Interviewer: A phenylalanine sits in a loop of our target, a STAS domain-containing protein from Streptomycetaceae, where two helices of a 67-residue minibinder meet it.

The target reads: MYWDSAECDGVGVLQLFGFLGRQDAHRFEGAVDWVRSRCKGPLVLDMSGLLGWSAAGEAAVVRAAGDSLAVCGLRERPAPLLAAHEAVIRIYPDLPSAVAHLASDARSRAEVSRPAGGVH

The starting binder reads: MSEIERLKAQALQLLREEVDKMTEQDFEEYLDEIAAYFEGTPDYPEFLRFKARILAEFRRVKAERAQ

This is the structural model for those sequences.
């Protein structure tokens, strides 16, 4: 497993490549922590470059989800553990769809959360 | 191409490209998750036969590389 990161419209992106297995879990969790420390917006896990994962790899994604995690690029791979955690994990078909939704959602929350003392 | 044929092709690609990066346990867990997805469908027996074949190939490749 190797990874890269990006930021799009205030959305953090963690891109995965190769295979995510039991031996990669610690490095994967560190990568998530690193991206979250650098980007304060929502996080998308882009798995389109990942060739596969084990159940142990999928479990590492669940552990790293925190309050919320967007996932895209599953490419027809079964993800029963992710599906079982839909309260915190949202699945998108591709990266553009995930970024567009998360950037839009963040703008809507920012508008609603503007200080009540402000005059509109 | 059917869903089972795409998943078989992905498994073969994974074996070809990442065999040195996986344990047998991780590869079997990967295949078992796919098998469970097909459970209760007509594709399930076909995928189990494929799983047996590709695990045997994985073990053969691992044994050759350990020499």
């Amino acid at each position: 497993m190797y990874w890269d990161s990006a930021e799009c419209d205030g959305v953090g992106v963690l891109q995965l490549f190769g295979f995510l297995g039991r031996q990669d879990a610690h490095r994967f969790e560190g990568a998530v922590d690193w991206v979250r420390s650098r980007c304060k917006g929502p996080l998308v896990l882009d798995m389109s470059g990942l060739l596969g994962w084990s159940a142990a790899g999928e479990a590492a994604v669940v552990r790293a989800a925190g309050d919320s995690l967007a996932v895209c690029g599953l490419r027809e791979r079964p993800a029963p553990l992710l599906a079982a955690h839909e309260a915190v994990i949202r699945i998108y078909p591709d990266l553009p769809s995930a970024v567009a939704h998360l950037a839009s959602d963040a703008r809507s929350r920012a508008e609603v959360s503007r200080p009540a003392g402000g005059v509109h | 191409m059917s869903e089972i044929e795409r998943l078989k092709a992905q498994a073969l690609q994974l074996l070809r490209e990442e065999v040195d990066k996986m344990t047998e346990q991780d590869f079997e867990e990967y295949l078992d998750e796919i098998a469970a997805y097909f459970e209760g469908t007509p594709d399930y027996p076909e995928f189990l036969r494929f799983k047996a074949r590709i695990l045997a190939e994985f073990r053969r490749v691992k044994a050759e590389r350990a020499q």

How firm is our picture of the pair?

Designer: Every structure and outcome here is computed by a model, so each is plausible but unmeasured. We compare each variant with the template, the best design up to that point.

Interviewer: What does L7Q+L14V+M22I do to the binder?

Designer: It is a predicted gain and becomes the template. On helix 1, Val14 keeps leucine's packing on target Phe19 and Leu51 but leaves Gly52, while position 7 stays peripheral. Ile22, in the loop, meets Phe19 as methionine does, and binder Gln10 gains a hydrogen bond to the Leu51 backbone. No single mutation can take the credit.

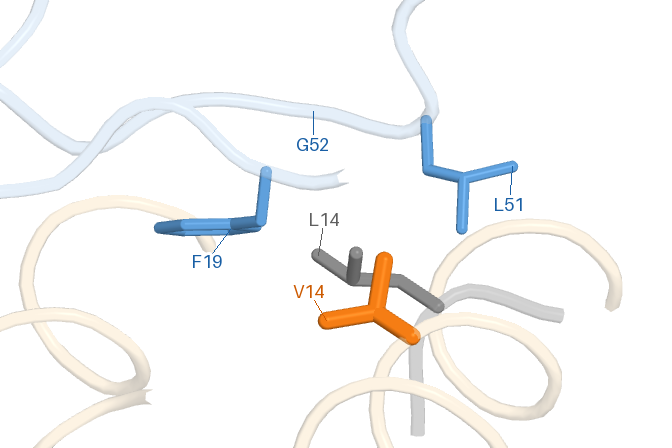
L14V beside target Phe19, Leu51 and Gly52, with the old side chain gray, the new one orange and target residues blue. Throughout, dashed lines are the polar contacts of just the one model drawn; a bond that most other predictions lack is treated as absent in the text.

Interviewer: What about Y30V, on helix 2?

Designer: Predicted affinity decreases sharply. Tyr30 lies against target Phe19, Gly52 and Trp53, and with valine the binder cannot be placed reliably. A short, branched side chain probably cannot cover the surface that the ring does.

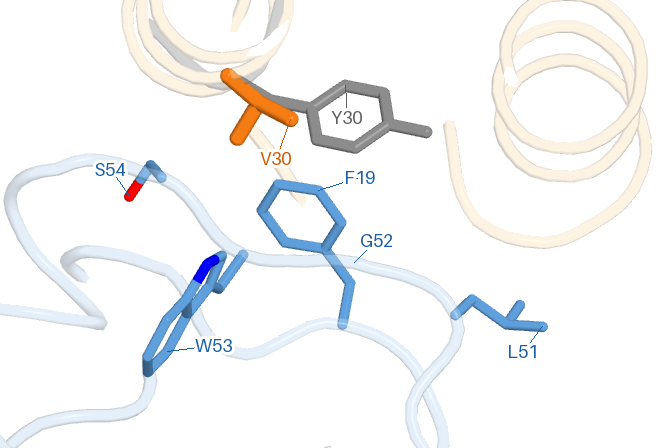
Y30V laid onto the template's pose, near target Phe19, Gly52 and Trp53.

Interviewer: And E18D, on helix 1?

Designer: The calculation strongly disfavors it. Binder Glu18 rests on target Gly18, Phe19 and Leu51, whereas aspartate yields no trustworthy complex. The charge is unchanged, which suggests that glutamate's extra carbon supplies necessary reach.

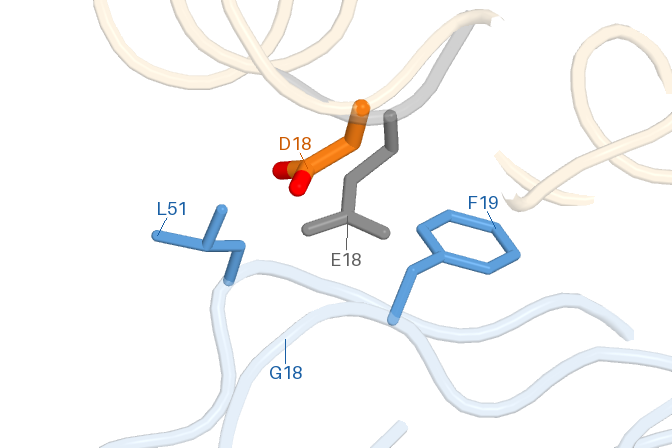
E18D overlaid on the template's pose, beside target Gly18, Phe19 and Leu51.

Interviewer: How does E18L+I22M+E29P fare?

Designer: It is a large predicted loss, with no dependable pose. On helix 2, Glu29 forms a salt bridge with target Arg22 and hydrogen bonds to the backbone of Ala55 and Ala56. Proline's side chain can do neither and may distort the helix, though the other mutations could share the blame.

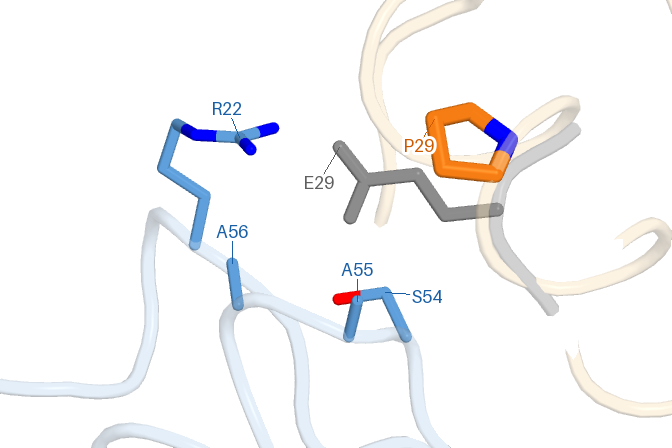
E29P on the template's pose, with target Arg22, Ser54, Ala55 and Ala56.

Interviewer: What happens with E33I?

Designer: It is computed to be favorable and is carried forward. Glu33, on helix 2, touches target Ala55 and Pro80 but sits near the like charge of Glu58. Isoleucine settles against target Ser54 and Pro78 instead. Trading repulsion for nonpolar packing is the likely benefit.

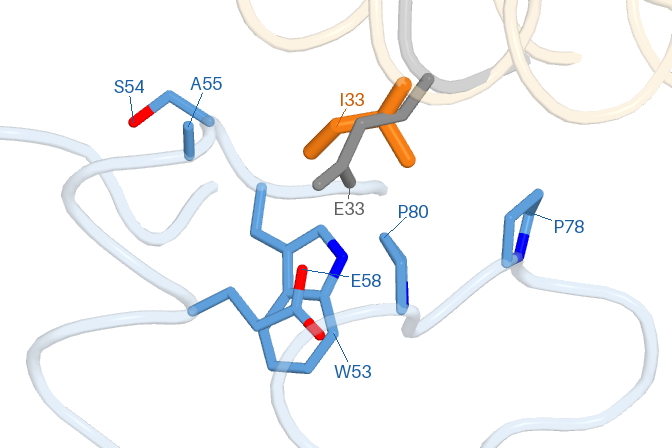
E33I among target Ser54, Ala55, Glu58, Pro78 and Pro80.

Interviewer: And Q7N+E17Q+D26L?

Designer: That is expected to hurt badly, and the binding mode becomes uncertain. Gln7 only grazes the target and Glu17 leans on target Leu51, but Asp26, on helix 2, hydrogen bonds to target Ser54 and the Arg22 backbone. Leucine cannot make those bonds, so it is the main suspect, though it is not isolated.

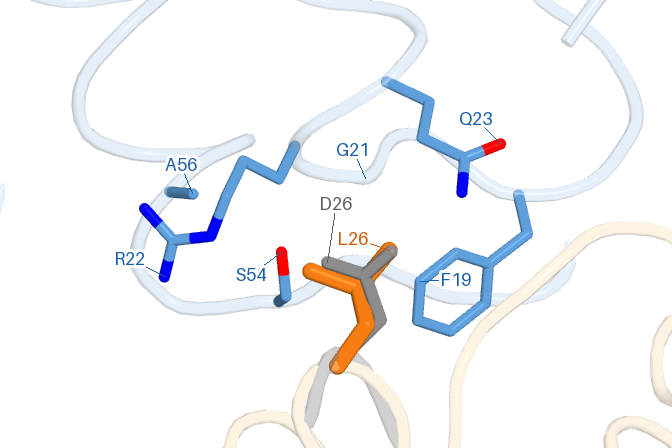
D26L laid onto the template's pose, near target Gly21, Arg22 and Ser54.

Interviewer: What of R6Y+D26H+Y30Q?

Designer: Predicted affinity falls steeply, and no credible complex emerges. The variant replaces Arg6, which touches target Glu76 from helix 1, along with the hydrogen-bonding Asp26 and the aromatic Tyr30. Their separate costs cannot be untangled.

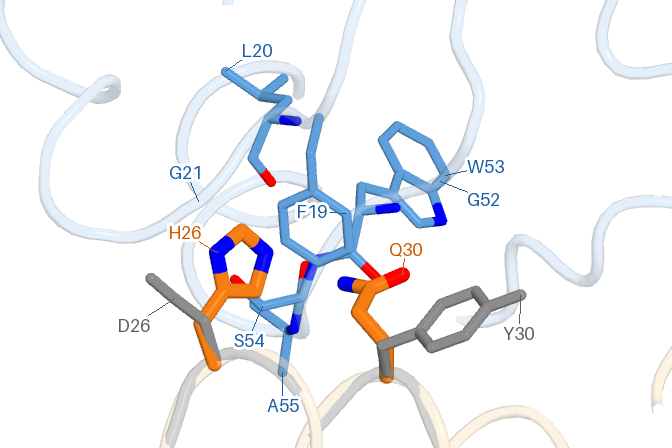
D26H+Y30Q on the template's pose, with target Phe19, Gly21, Trp53 and Ser54.

Interviewer: How about D26E alone?

Designer: It is computed to be highly unfavorable. Glutamate keeps the hydrogen bond to the target's Arg22 backbone, but loses the one to Ser54 and the packing on Phe19. Binder Glu29 also loses its bond to target Ala56. The extra carbon seems to upset a closely fitted polar network.

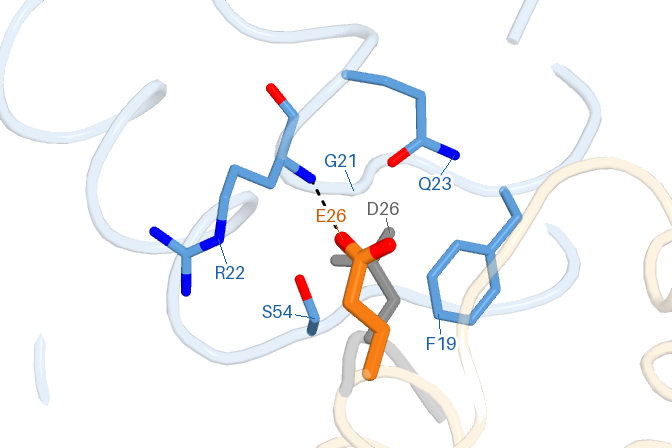
D26E beside target Phe19, Gly21, Arg22 and Ser54.

Interviewer: What does E29I give?

Designer: A large predicted loss, with no reliable placement of the binder. Isoleucine can neither pair with target Arg22 nor accept hydrogen bonds from the Ala55 and Ala56 backbone. Backbone amides at the start of a helix often welcome a carboxylate, which may be why glutamate suits this spot.

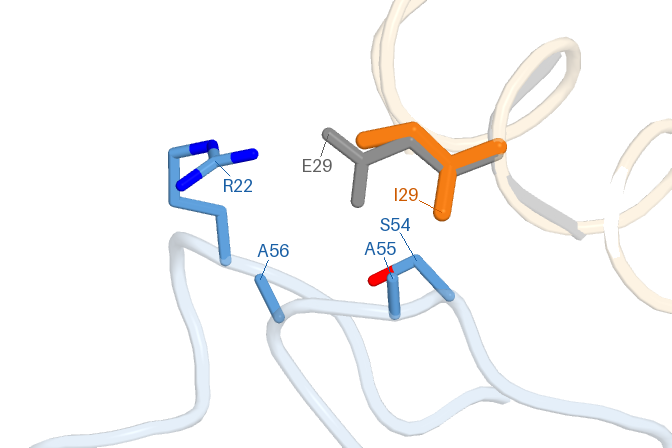
E29I overlaid on the template's pose, near target Arg22, Ala55 and Ala56.

Interviewer: And D26T?

Designer: It is heavily disfavored by the calculation, leaving the pose in doubt. Threonine offers a hydroxyl, but it is neutral and branched. Taken with D26E, this suggests that bridging target Ser54 and the Arg22 backbone takes a carboxylate at aspartate's length.

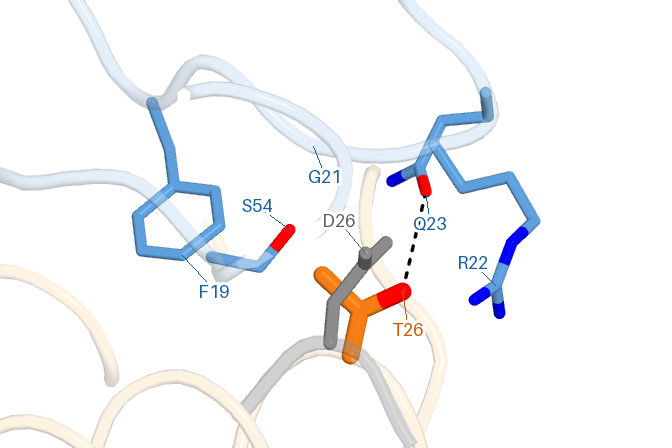
D26T with target Phe19, Gly21, Arg22 and Ser54.

Interviewer: Where does Q7L+Q13R+Q25E land?

Designer: Predicted affinity increases, making this the template. On helix 2, Gln25 scarcely reaches target Arg22, whereas Glu25 forms a salt bridge with it. On helix 1, Arg13 rests on target Leu51 and Leu7 brushes Glu76 and Pro78, much as the glutamines do. The bridge is the visible change, but that does not establish it as the cause.

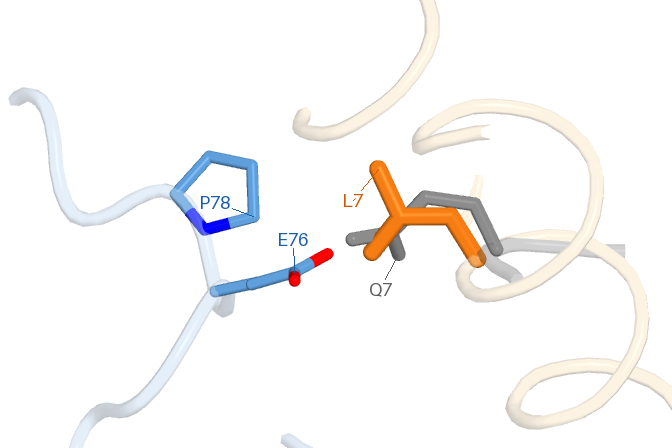
Q7L near target Glu76 and Pro78.

Interviewer: What about E25Q on that template?

Designer: The prediction is essentially unchanged, so Glu25 stays. Glutamine gives up the salt bridge to target Arg22 at no clear cost, perhaps because binder Glu29 already pairs with that arginine.

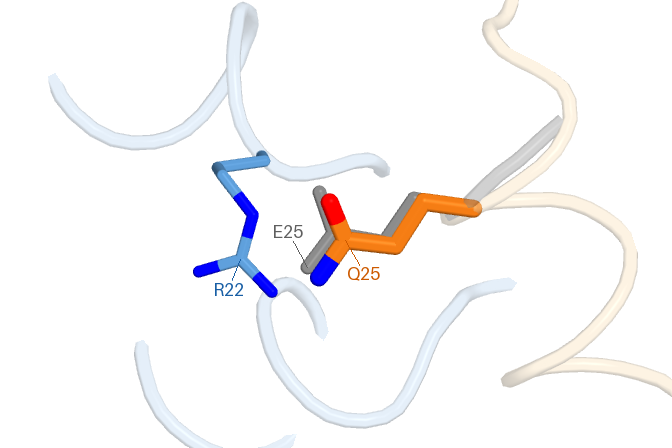
E25Q beside target Arg22.

Interviewer: How does V14M do?

Designer: It is expected to hurt considerably. Methionine keeps valine's contacts with target Phe19 and Leu51 and adds Gly52, but binder Glu17 comes off Leu51 and binder Glu18 off Phe19. The longer side chain may crowd its neighbors away from the target.

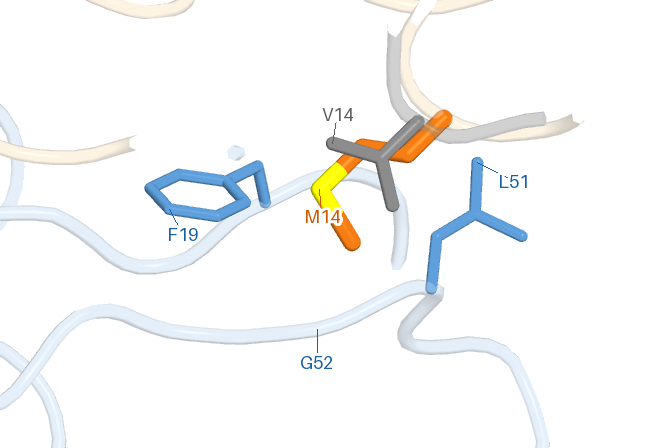
V14M against target Phe19, Leu51 and Gly52.

Interviewer: And E25Q+E29F+Y30M?

Designer: The calculation strongly disfavors it and finds no convincing pose. Both acids that pair with target Arg22 are gone, as is the ring on target Phe19 and Trp53. Since E25Q alone is neutral, the damage probably comes from position 29, position 30 or both.

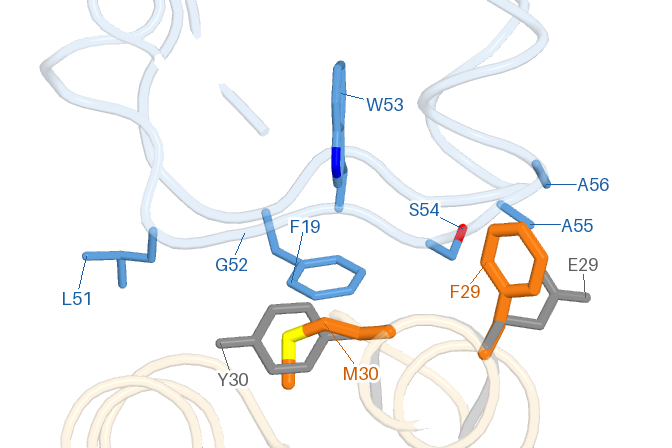
E29F+Y30M laid onto the template's pose, near target Phe19, Trp53, Ser54 and Ala55.

Interviewer: What comes of R13Q?

Designer: A predicted gain, which the template adopts. Either side chain lies against target Leu51, so the local contacts do not explain it. Elsewhere, binder Arg6 gains a hydrogen bond to the target's Glu76 backbone, and binder Gln10 exchanges its Leu51 bond for packing on target Arg77. Helix 1 may sit a little differently.

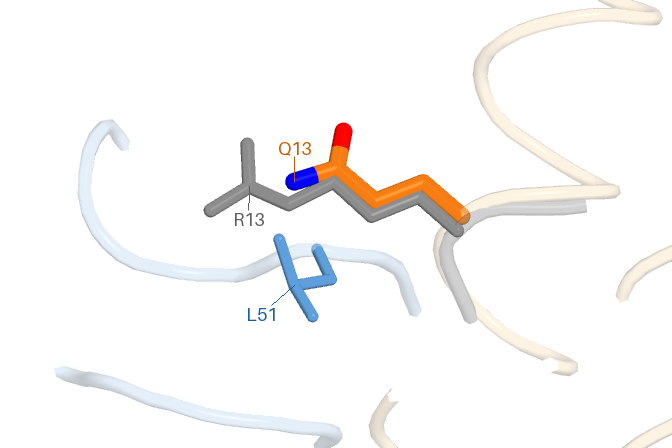
R13Q beside target Leu51.

Interviewer: How about V14Y+E18Q+I33Y?

Designer: It is computed to be very unfavorable, with no dependable complex. Val14 fits against target Phe19 and Leu51, and Ile33 against target Ser54, Pro78 and Pro80. Tyrosine may be too bulky at either place, but binder Glu18 also loses its charge, so the cause is unresolved.

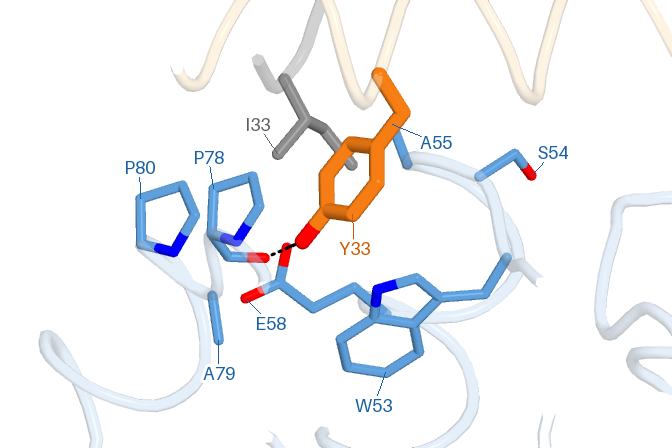
I33Y among target Ser54, Glu58, Pro78 and Pro80.

Interviewer: Which design ranks highest overall?

Designer: The template after R13Q, whose predicted affinity is far above that of the start. Its sequence is: MSEIERLKAQALQVLREEVDKITEEDFEEYLDIIAAYFEGTPDYPEFLRFKARILAEFRRVKAERAQ

It carries L14V+M22I+Q25E+E33I, with positions 7 and 13 back at their starting residues. Since undoing Q25E is neutral and undoing Q13R is favorable, Leu7 probably accounts for that trio's predicted gain, although its faint contacts do not show why.

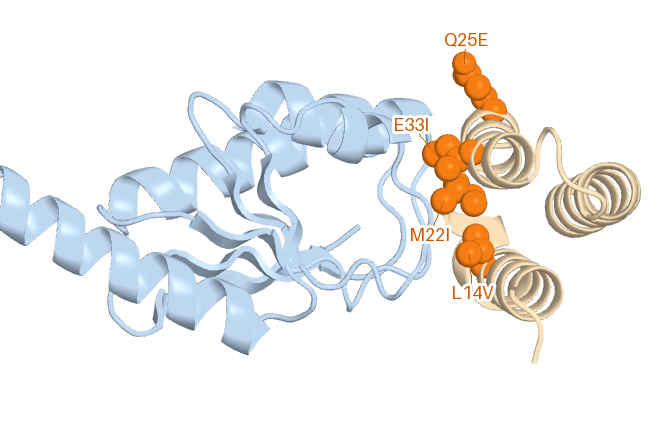
The whole final complex, with the target pale blue, the binder pale orange and side chains that differ from the start as orange spheres.

Interviewer: So what does this target want from a binder?

Designer: The predictions favor closely sized packing around target Phe19 and Leu51, supplied by a compact Val14, a full-length Glu18, a nonpolar Ile22 and the ring of Tyr30, which also covers target Gly52 and Trp53. They favor two carboxylates, binder Asp26 and Glu29, to engage target Arg22, Ser54 and the nearby backbone. At binder position 33, they prefer isoleucine against the target's prolines to an acid near its Glu58. Toward the edge, leucine appears to suit position 7, glutamine beats arginine at 13, and position 25 takes glutamate or glutamine.

They disfavor lengthening Val14, shortening Glu18, shrinking Tyr30, making position 29 nonpolar, or replacing Asp26, even with glutamate. At this site, keeping a charge appears to be insufficient unless the side chain's length also fits.